# Reading a VHH interface around R66 of a Paenibacillus metallophosphoesterase

The residue to notice first at this site is the target's R66, a positive charge at the end of a strand (I63, A64, L65, R66) that is otherwise mostly greasy. The target is a metallophosphoesterase from Paenibacillus, possibly one domain of it, and the binder is a nanobody. Nothing here was measured: both the structures and the verdicts on binding come from structure prediction.

Target sequence: MKRTIMISDIHGCIDQLNQMLHCIKFNSIDDQLILLGDYVDRGPNSKAVVDKVIELVSMHNAIALRGNHDQRLVDLINNDSALIRSKFIEHGGIQTLQSYCDINNMNNEISDEILNQAKDTIKTFLVIT

Starting nanobody: QVQLQESGGGVVGPGGSLRLACAFSGRTDSILLAAWFRQTPGEERDFVAAINFRSGRTSYGDFVEGRFTITRDNAKNTVNLQMNFLKPEDTADYYCAAVELGEGGHPELYWGQGTQVTVSS

Folding the sequences together gives this model.
């Protein structure tokens, strides 16, 4: 039976996403997956979720939409300002930055090094969402 | 909220063509995805086609087999489904759907009323 599967509000929860796909026996040949956005912020591994979304789109014919949390990350990478930083942190974005940092620094500072580490992935993410 | 109105359904012989349109009205500037689904009596709705409004990427159900094309007309605020080489098994009610980014930033799914396509054998 062919299914259309819609998933939203993953918020960095890569293990839960993988468990859900496994439990429903997702089959990219028979199923159409539609990812409704809000992949990042709050949860433990936003980088892994973004990487998984890119994989699902490129290799498994998924459709990925961009939610407000995802747009704030895109805006931060493309146009860092005090207002953009403030909104990004207010909505749970520090966990997103931590997932892109090789060193887990909990001082809540956004640095050019962290932004540069996310840049190439977010460029791909922008094109596909 | 967005409102959707389908048109273009009708009766056609096998091998024929139809062009469905979905017109958007109301709040249209936050639509993320438009899609077509179809339904026969007693069955669930089947995915036909979708277009991502930001990326422009399209996707089709396997049964389409290259026969249908989804396109967007920004000037008319419509999404169209060109259906070619129609078969009797394409007979169904066709529904337009949209995913809109709602108040508070959460995606919401809206449906049109449907338009009947009948392919006579």
């Amino acid at each position: 039976m062919k299914r259309t599967i819609m998933i939203s509000d993953i918020h960095g929860c890569i293990d839960q996403l993988n468990q859900m796909l496994h439990c429903i026996k997702f089959n990219s040949i028979d199923d159409q997956l539609i990812l409704l956005g809000d992949y990042v912020d709050r949860g433990p591994n936003s980088k892994a979720v973004v990487d998984k979304v890119i994989e699902l789109v490129s290799m498994h014919n998924a459709i990925a939409l961009r939610g407000n949390h995802d747009q704030r990350l895109v805006d931060l990478i493309n146009n860092d300002s005090a207002l953009i930083r403030s909104k990004f942190i207010e909505h749970g974005g520090i966990q997103t930055l931590q997932s892109y940092c090789d060193i887990n620094n909990m001082n809540n500072e956004i640095s050019d090094e962290i932004l540069n580490q996310a840049k190439d992935t977010i460029k791909t993410f922008l094109v596909i969402t | 909220q967005v409102q959707l109105q389908e048109s273009g359904g009708g009766v056609v012989g096998p091998g024929g063509s139809l062009r469905l349109a979905c017109a958007f009205s109301g709040r249209t500037d936050s639509i993320l995805l438009a899609a077509w689904f179809r339904q026969t009596p007693g069955e669930e709705r089947d995915f036909v086609a979708a277009i991502n409004f930001r990326s422009g990427r399209t996707s089709y159900g396997d049964f389409v087999e290259g026969r249908f094309t989804i396109t967007r007309d920004n000037a008319k605020n419509t999404v169209n489904l060109q259906m070619n080489f129609l078969k009797p098994e394409d007979t169904a009610d066709y529904y337009c759907a949209a995913v809109e980014l709602g108040e508070g930033g959460h995606p919401e799914l809206y449906w049109g009323q449907g338009t009947q396509v009948t392919v006579s054998s």

Numbering runs sequentially along each chain, so it won't match the usual antibody schemes.

In the starting model, the binder's L32 and L33 (CDR1) and V99 (CDR3) cover the target's L65. L33 also reaches I34, and V99 reaches L36. From CDR2, N52 and R54 hydrogen-bond through their side chains to the backbone of A64 and R66, although R54 also sits close to R66's like charge. Each step below altered one or two binder residues in the running best.

## CDR1 and CDR2 over the central strands

Step 1 made the changes A50G and S59P, both in CDR2. Together they are computed to be strongly unfavorable, and the starting design stayed the running best. S59 had hydrogen-bonded to the target's Q32 and N61 and rested against I63, while A50 only skimmed I63. The variant's placement was too uncertain to read new contacts. Proline has no hydroxyl to replace serine's, which may be part of the loss, but the two changes were not separated.

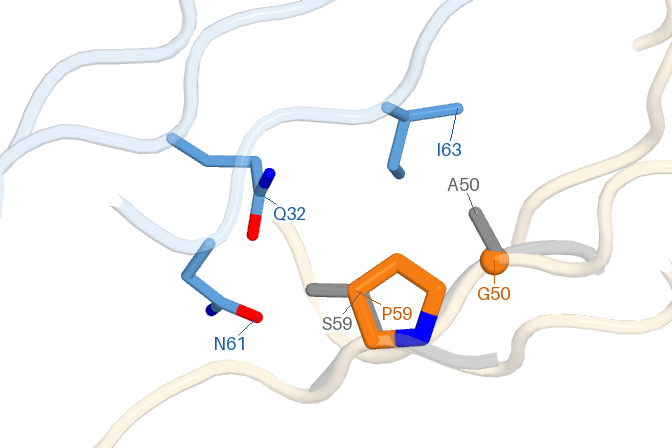
S59P and A50G laid onto the earlier design's pose, with the old side chains gray, the new ones orange and the target's Q32, N61 and I63 blue. Each close-up shows one of several predicted models, with close polar atoms joined by dashes; the discussion ignores those that don't recur across predictions.

Step 2 paired L33M in CDR1 with R54I in CDR2. Predicted binding is much weaker, so the running best did not change. L33 had filled the space against I34 and L65, and R54 had held R66's backbone. Isoleucine cannot make that hydrogen bond, a plausible cost, but the model gave no dependable pose and the pair can't be untangled.

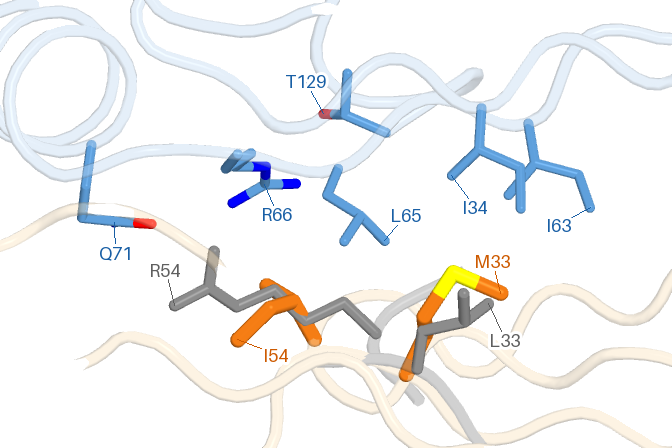
L33M and R54I, near the target's I34, I63, L65, R66, Q71 and T129.

## CDR3 and the outer edge of CDR2

Step 3 was a single CDR3 change, H106T. It is predicted to be deleterious, and the starting design was kept. H106 had made only light contact with the target's D9 and D38, and T106 could not be placed with confidence. Threonine is smaller and, unlike histidine, cannot take on a positive charge, so it probably suits two acids less well.

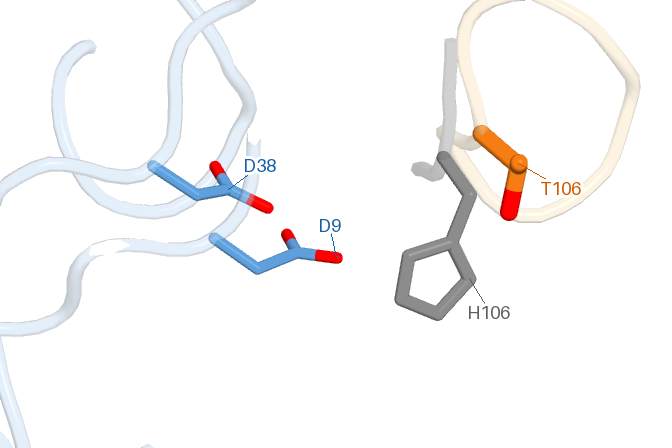
H106T, near the target's D9 and D38.

Step 4 combined R54N in CDR2 with V99I in CDR3. The modelled interface improves by a large margin, and this design became the running best. I99 kept V99's contacts with L36 and L65 and added M6, while the binder's L109 let go of M6. N54 gave up the backbone hydrogen bond, and the crowding against R66, for slight contact with R66 and T129. The extra carbon on I99 may fill the greasy pocket better, though this step alone cannot divide the credit.

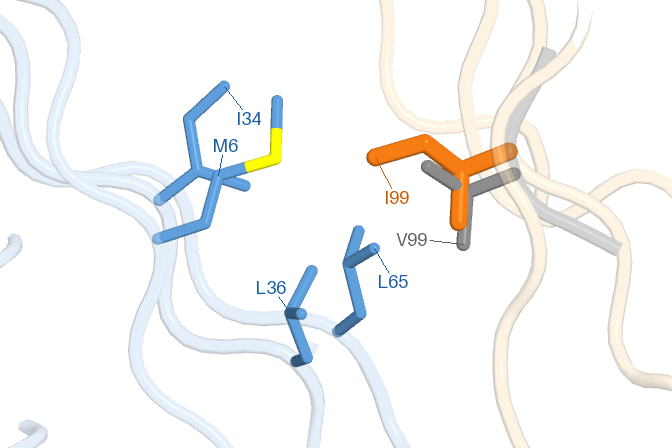
V99I, near the target's M6, I34, L36 and L65.

Step 5 tried S55N in CDR2, on top of N54 and I99. It is computed to be highly unfavorable, and the step 4 design stayed in place. On paper the contacts grew: S55 had touched I128, whereas N55 hydrogen-bonded to the backbone of V127 and T129, and neighboring N54 also bonded to T129's backbone. The contacts don't explain the drop, a useful warning against counting hydrogen bonds.

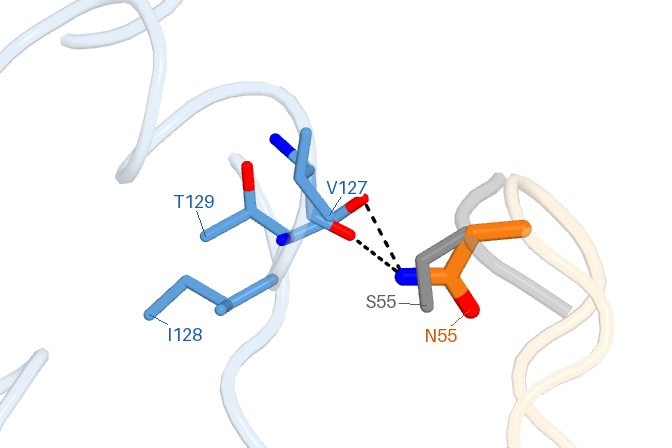
S55N, near the target's V127, I128 and T129.

Step 6 put A50H in CDR2 together with I99V in CDR3, which took position 99 back to its original residue. Predicted affinity is far lower, and the running best stood. I99 had been touching M6, L36 and L65, and A50 had only grazed I63. No reliable pose came out. Valine fills less of the greasy pocket and histidine brings bulk and polarity to a tight spot; either could be responsible.

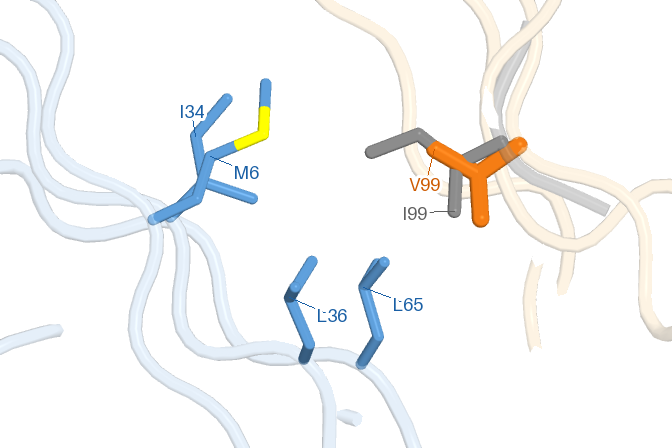
I99V laid onto the earlier design's pose, near the target's M6, I34, L36 and L65.

Step 7 made N54Y in CDR2 and G105H in CDR3. The pair is predicted to be severely deleterious and was not carried forward. N54 had lightly touched R66 and T129, and G105 had come near D38 and N68. The variant's pose was not trustworthy. Both changes swap a small residue for a bulky ring, which may not fit, but neither was tested alone.

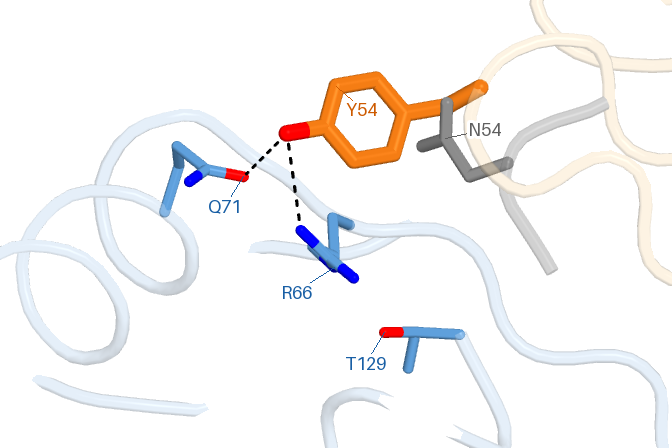
N54Y, near the target's R66, Q71 and T129.

## CDR3 beside the L36–D38 loop

Step 8 was P107K. This single change is predicted to be beneficial, and it joined N54 and I99 in the running best. P107 had only rested on the target's L36. K107 kept that contact and formed salt bridges with D9 and D38. A positive charge facing two negative ones is the likely reason for the gain.

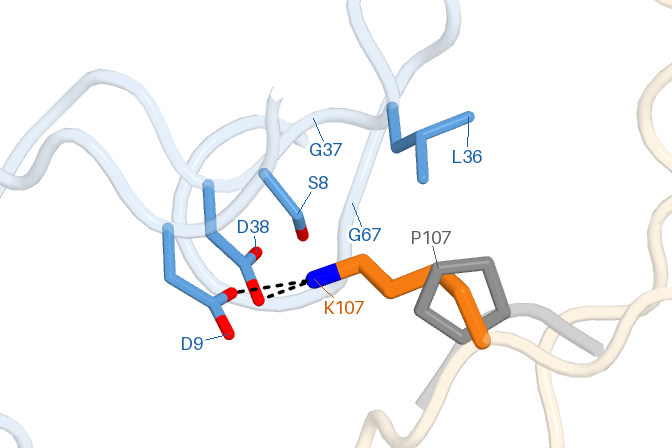
P107K, near the target's S8, D9, L36, G37, D38 and G67.

## CDR2 along the I63–R66 strand

Step 9 was N54R, restoring the original arginine. It is predicted to be neutral, so N54 stayed in the running best. R54 regained its hydrogen bond to R66's backbone and its packing there, but again sat near R66's positive charge. The attraction and the repulsion may roughly cancel.

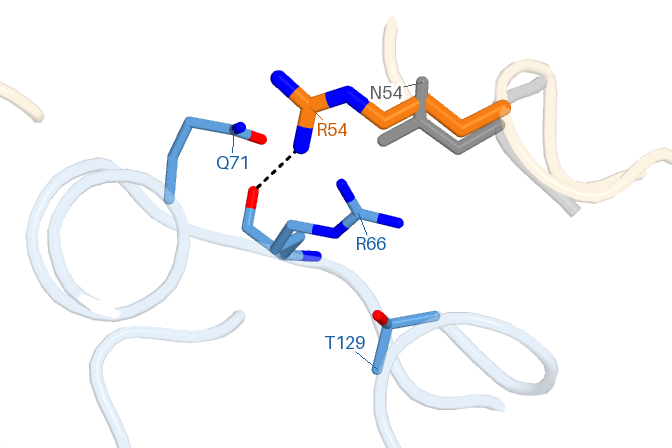
N54R, near the target's R66, Q71 and T129.

Step 10 joined A50L and R57L, both in CDR2. The modelled interface deteriorates, and the running best was left alone. L50 gained contact with Q32, I34 and I63, and L57 still covered I128 as R57 had. Meanwhile the binder's L33 lost its hold on I34. The larger L50 may have crowded L33 out, though R57L could also have contributed.

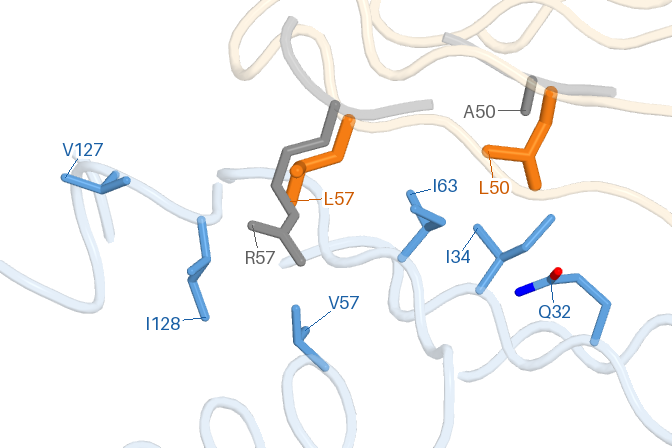
R57L and A50L, near the target's Q32, I34, V57, I63, V127 and I128.

Step 11 combined N52Q with N54R. Predicted binding is stronger, and both changes entered the running best, alongside I99 and K107. N52 had hydrogen-bonded to the backbone of A64 and T129. Q52 kept A64, traded T129 for I128, and added packing against I63 and L65, while S59 lost its bond to Q32. Since N54R alone had made no real difference, the gain points to N52Q, at least with R54 beside it. Glutamine's longer side chain probably lets it cover more of the strand.

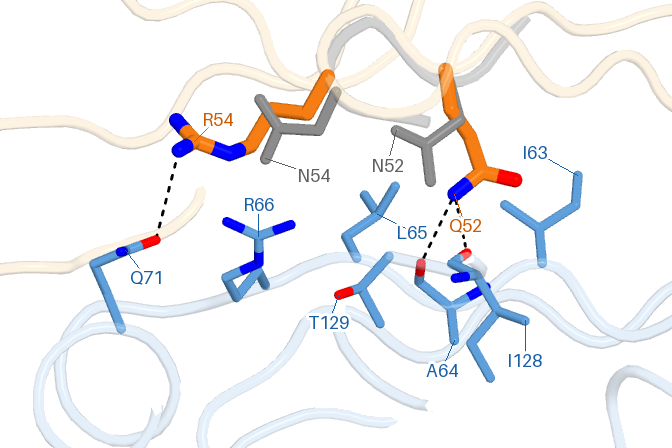
N52Q and N54R, near the target's I63, A64, L65, R66, Q71, I128 and T129.

## CDR1 against I34 and L65, and the rest of CDR3

Step 12 made L33R in CDR1 and R57K in CDR2. It is computed to be strongly unfavorable, so the step 11 design remained. L33 had been buried against I34 and L65, and R57 had lain on I128. No pose could be relied on. R57K preserves the charge, so the arginine placed among greasy residues is the likelier culprit, but that is not isolated.

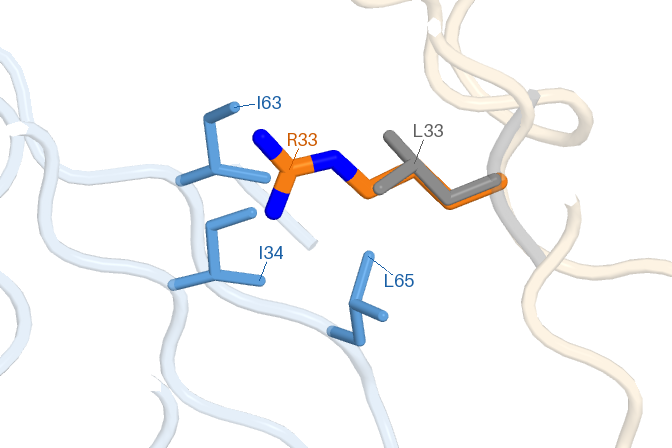
L33R laid onto the earlier design's pose, near the target's I34, I63 and L65.

Step 13 paired L101V with K107R in CDR3. Predicted affinity is lower, and K107 and L101 were retained. R107 kept the salt bridges to D9 and D38 and the contact with L36, and added hydrogen bonds to S8 and to the backbone of L36 and G37. V101 lost L101's light touch on R66 and N68. The richer contacts at 107 don't account for the result, and the smaller V101 may or may not.

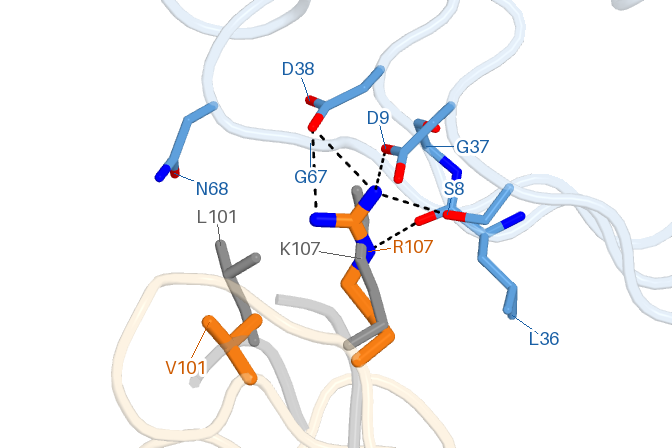
K107R and L101V, near the target's S8, D9, L36, G37, D38, G67 and N68.

Step 14 was G104L in CDR3. It makes next to no predicted difference, and the running best was kept. G104 had been only marginally close to N68, and L104 made no lasting contact with the target. With so little at stake there, a flat result is unsurprising.

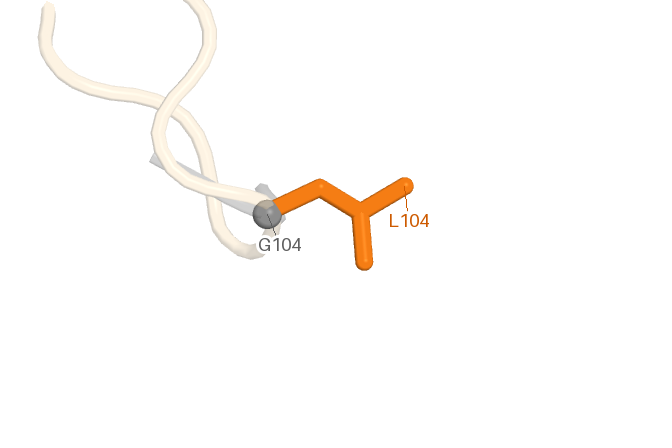
G104L, with no target residue close enough to be drawn.

Step 15 was L33V, alone. It is predicted to be deleterious and was dropped. V33 still met L65 but no longer reached I34, and the binder's I99 lost L36. Valine is one carbon shorter, which probably leaves part of the greasy surface uncovered.

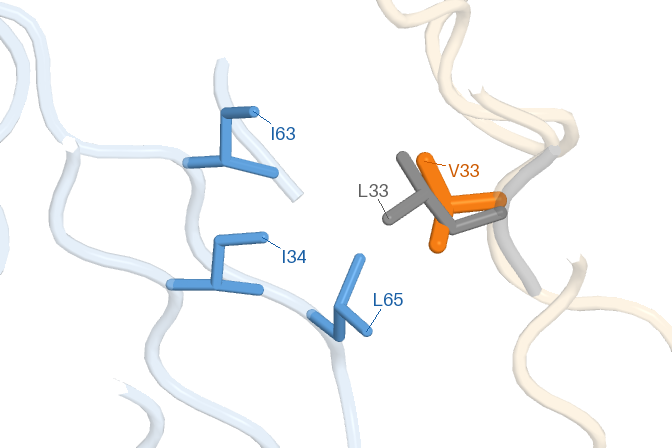
L33V, near the target's I34, I63 and L65.

Step 16 put L33A in CDR1 with S55Y in CDR2. Predicted binding is far weaker, and the running best held. L33 had covered I34 and L65, while S55 had sat lightly beside V127, I128 and T129. The pose was unreliable. Alanine strips away most of L33's greasy surface and tyrosine adds much bulk at 55; both may hurt.

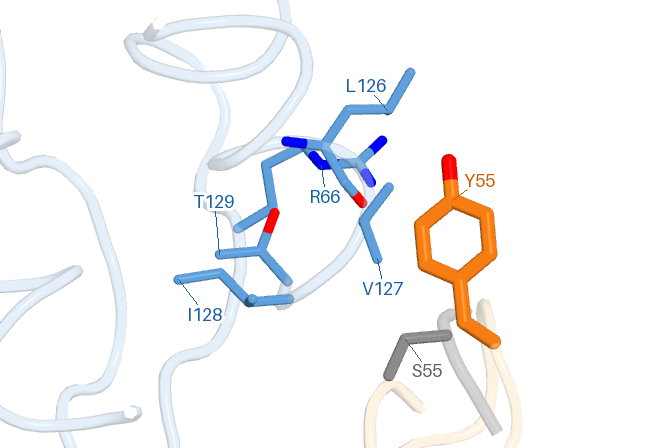
S55Y laid onto the earlier design's pose, near the target's R66, L126, V127, I128 and T129.

## The whole interface, and what this target wants

The overall best is the step 11 design, which differs from the start by N52Q, V99I and P107K, with R54 back to its original identity. Its predicted affinity is much higher than the starting design's, and its modelled interface is a confident one.

Final nanobody: QVQLQESGGGVVGPGGSLRLACAFSGRTDSILLAAWFRQTPGEERDFVAAIQFRSGRTSYGDFVEGRFTITRDNAKNTVNLQMNFLKPEDTADYYCAAIELGEGGHKELYWGQGTQVTVSS

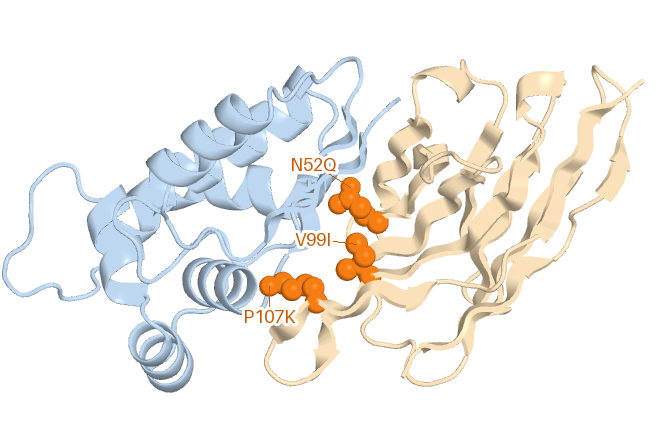
The whole final complex, with the target pale blue, the binder pale orange, and the side chains that differ from the start as orange spheres.

The predictions favor a greasy core first. Position 33 wants leucine: valine alone was worse, and methionine, arginine and alanine each appeared in much weaker pairs. Position 99 seems to prefer isoleucine over valine, facing M6, L36 and L65, though it was never tested by itself.

Next comes charge. A lysine at 107 suits D9 and D38, and H106 nearby is better kept than turned into threonine. Arginine at 107 keeps the salt bridges, but its only test came with L101V and was worse.

Along the I63–R66 strand, a long polar side chain at 52, such as glutamine, can both pack and hydrogen-bond. Position 54 accepts asparagine or arginine about equally; isoleucine and tyrosine there appeared only in pairs that fared badly.

Finally, the predictions advise against disturbing the small residues of CDR2. S55N was much worse despite extra hydrogen bonds, and every pair that altered A50, whether to something smaller or larger, lost ground. S59 is probably best left alone too, on the weaker evidence of one paired change.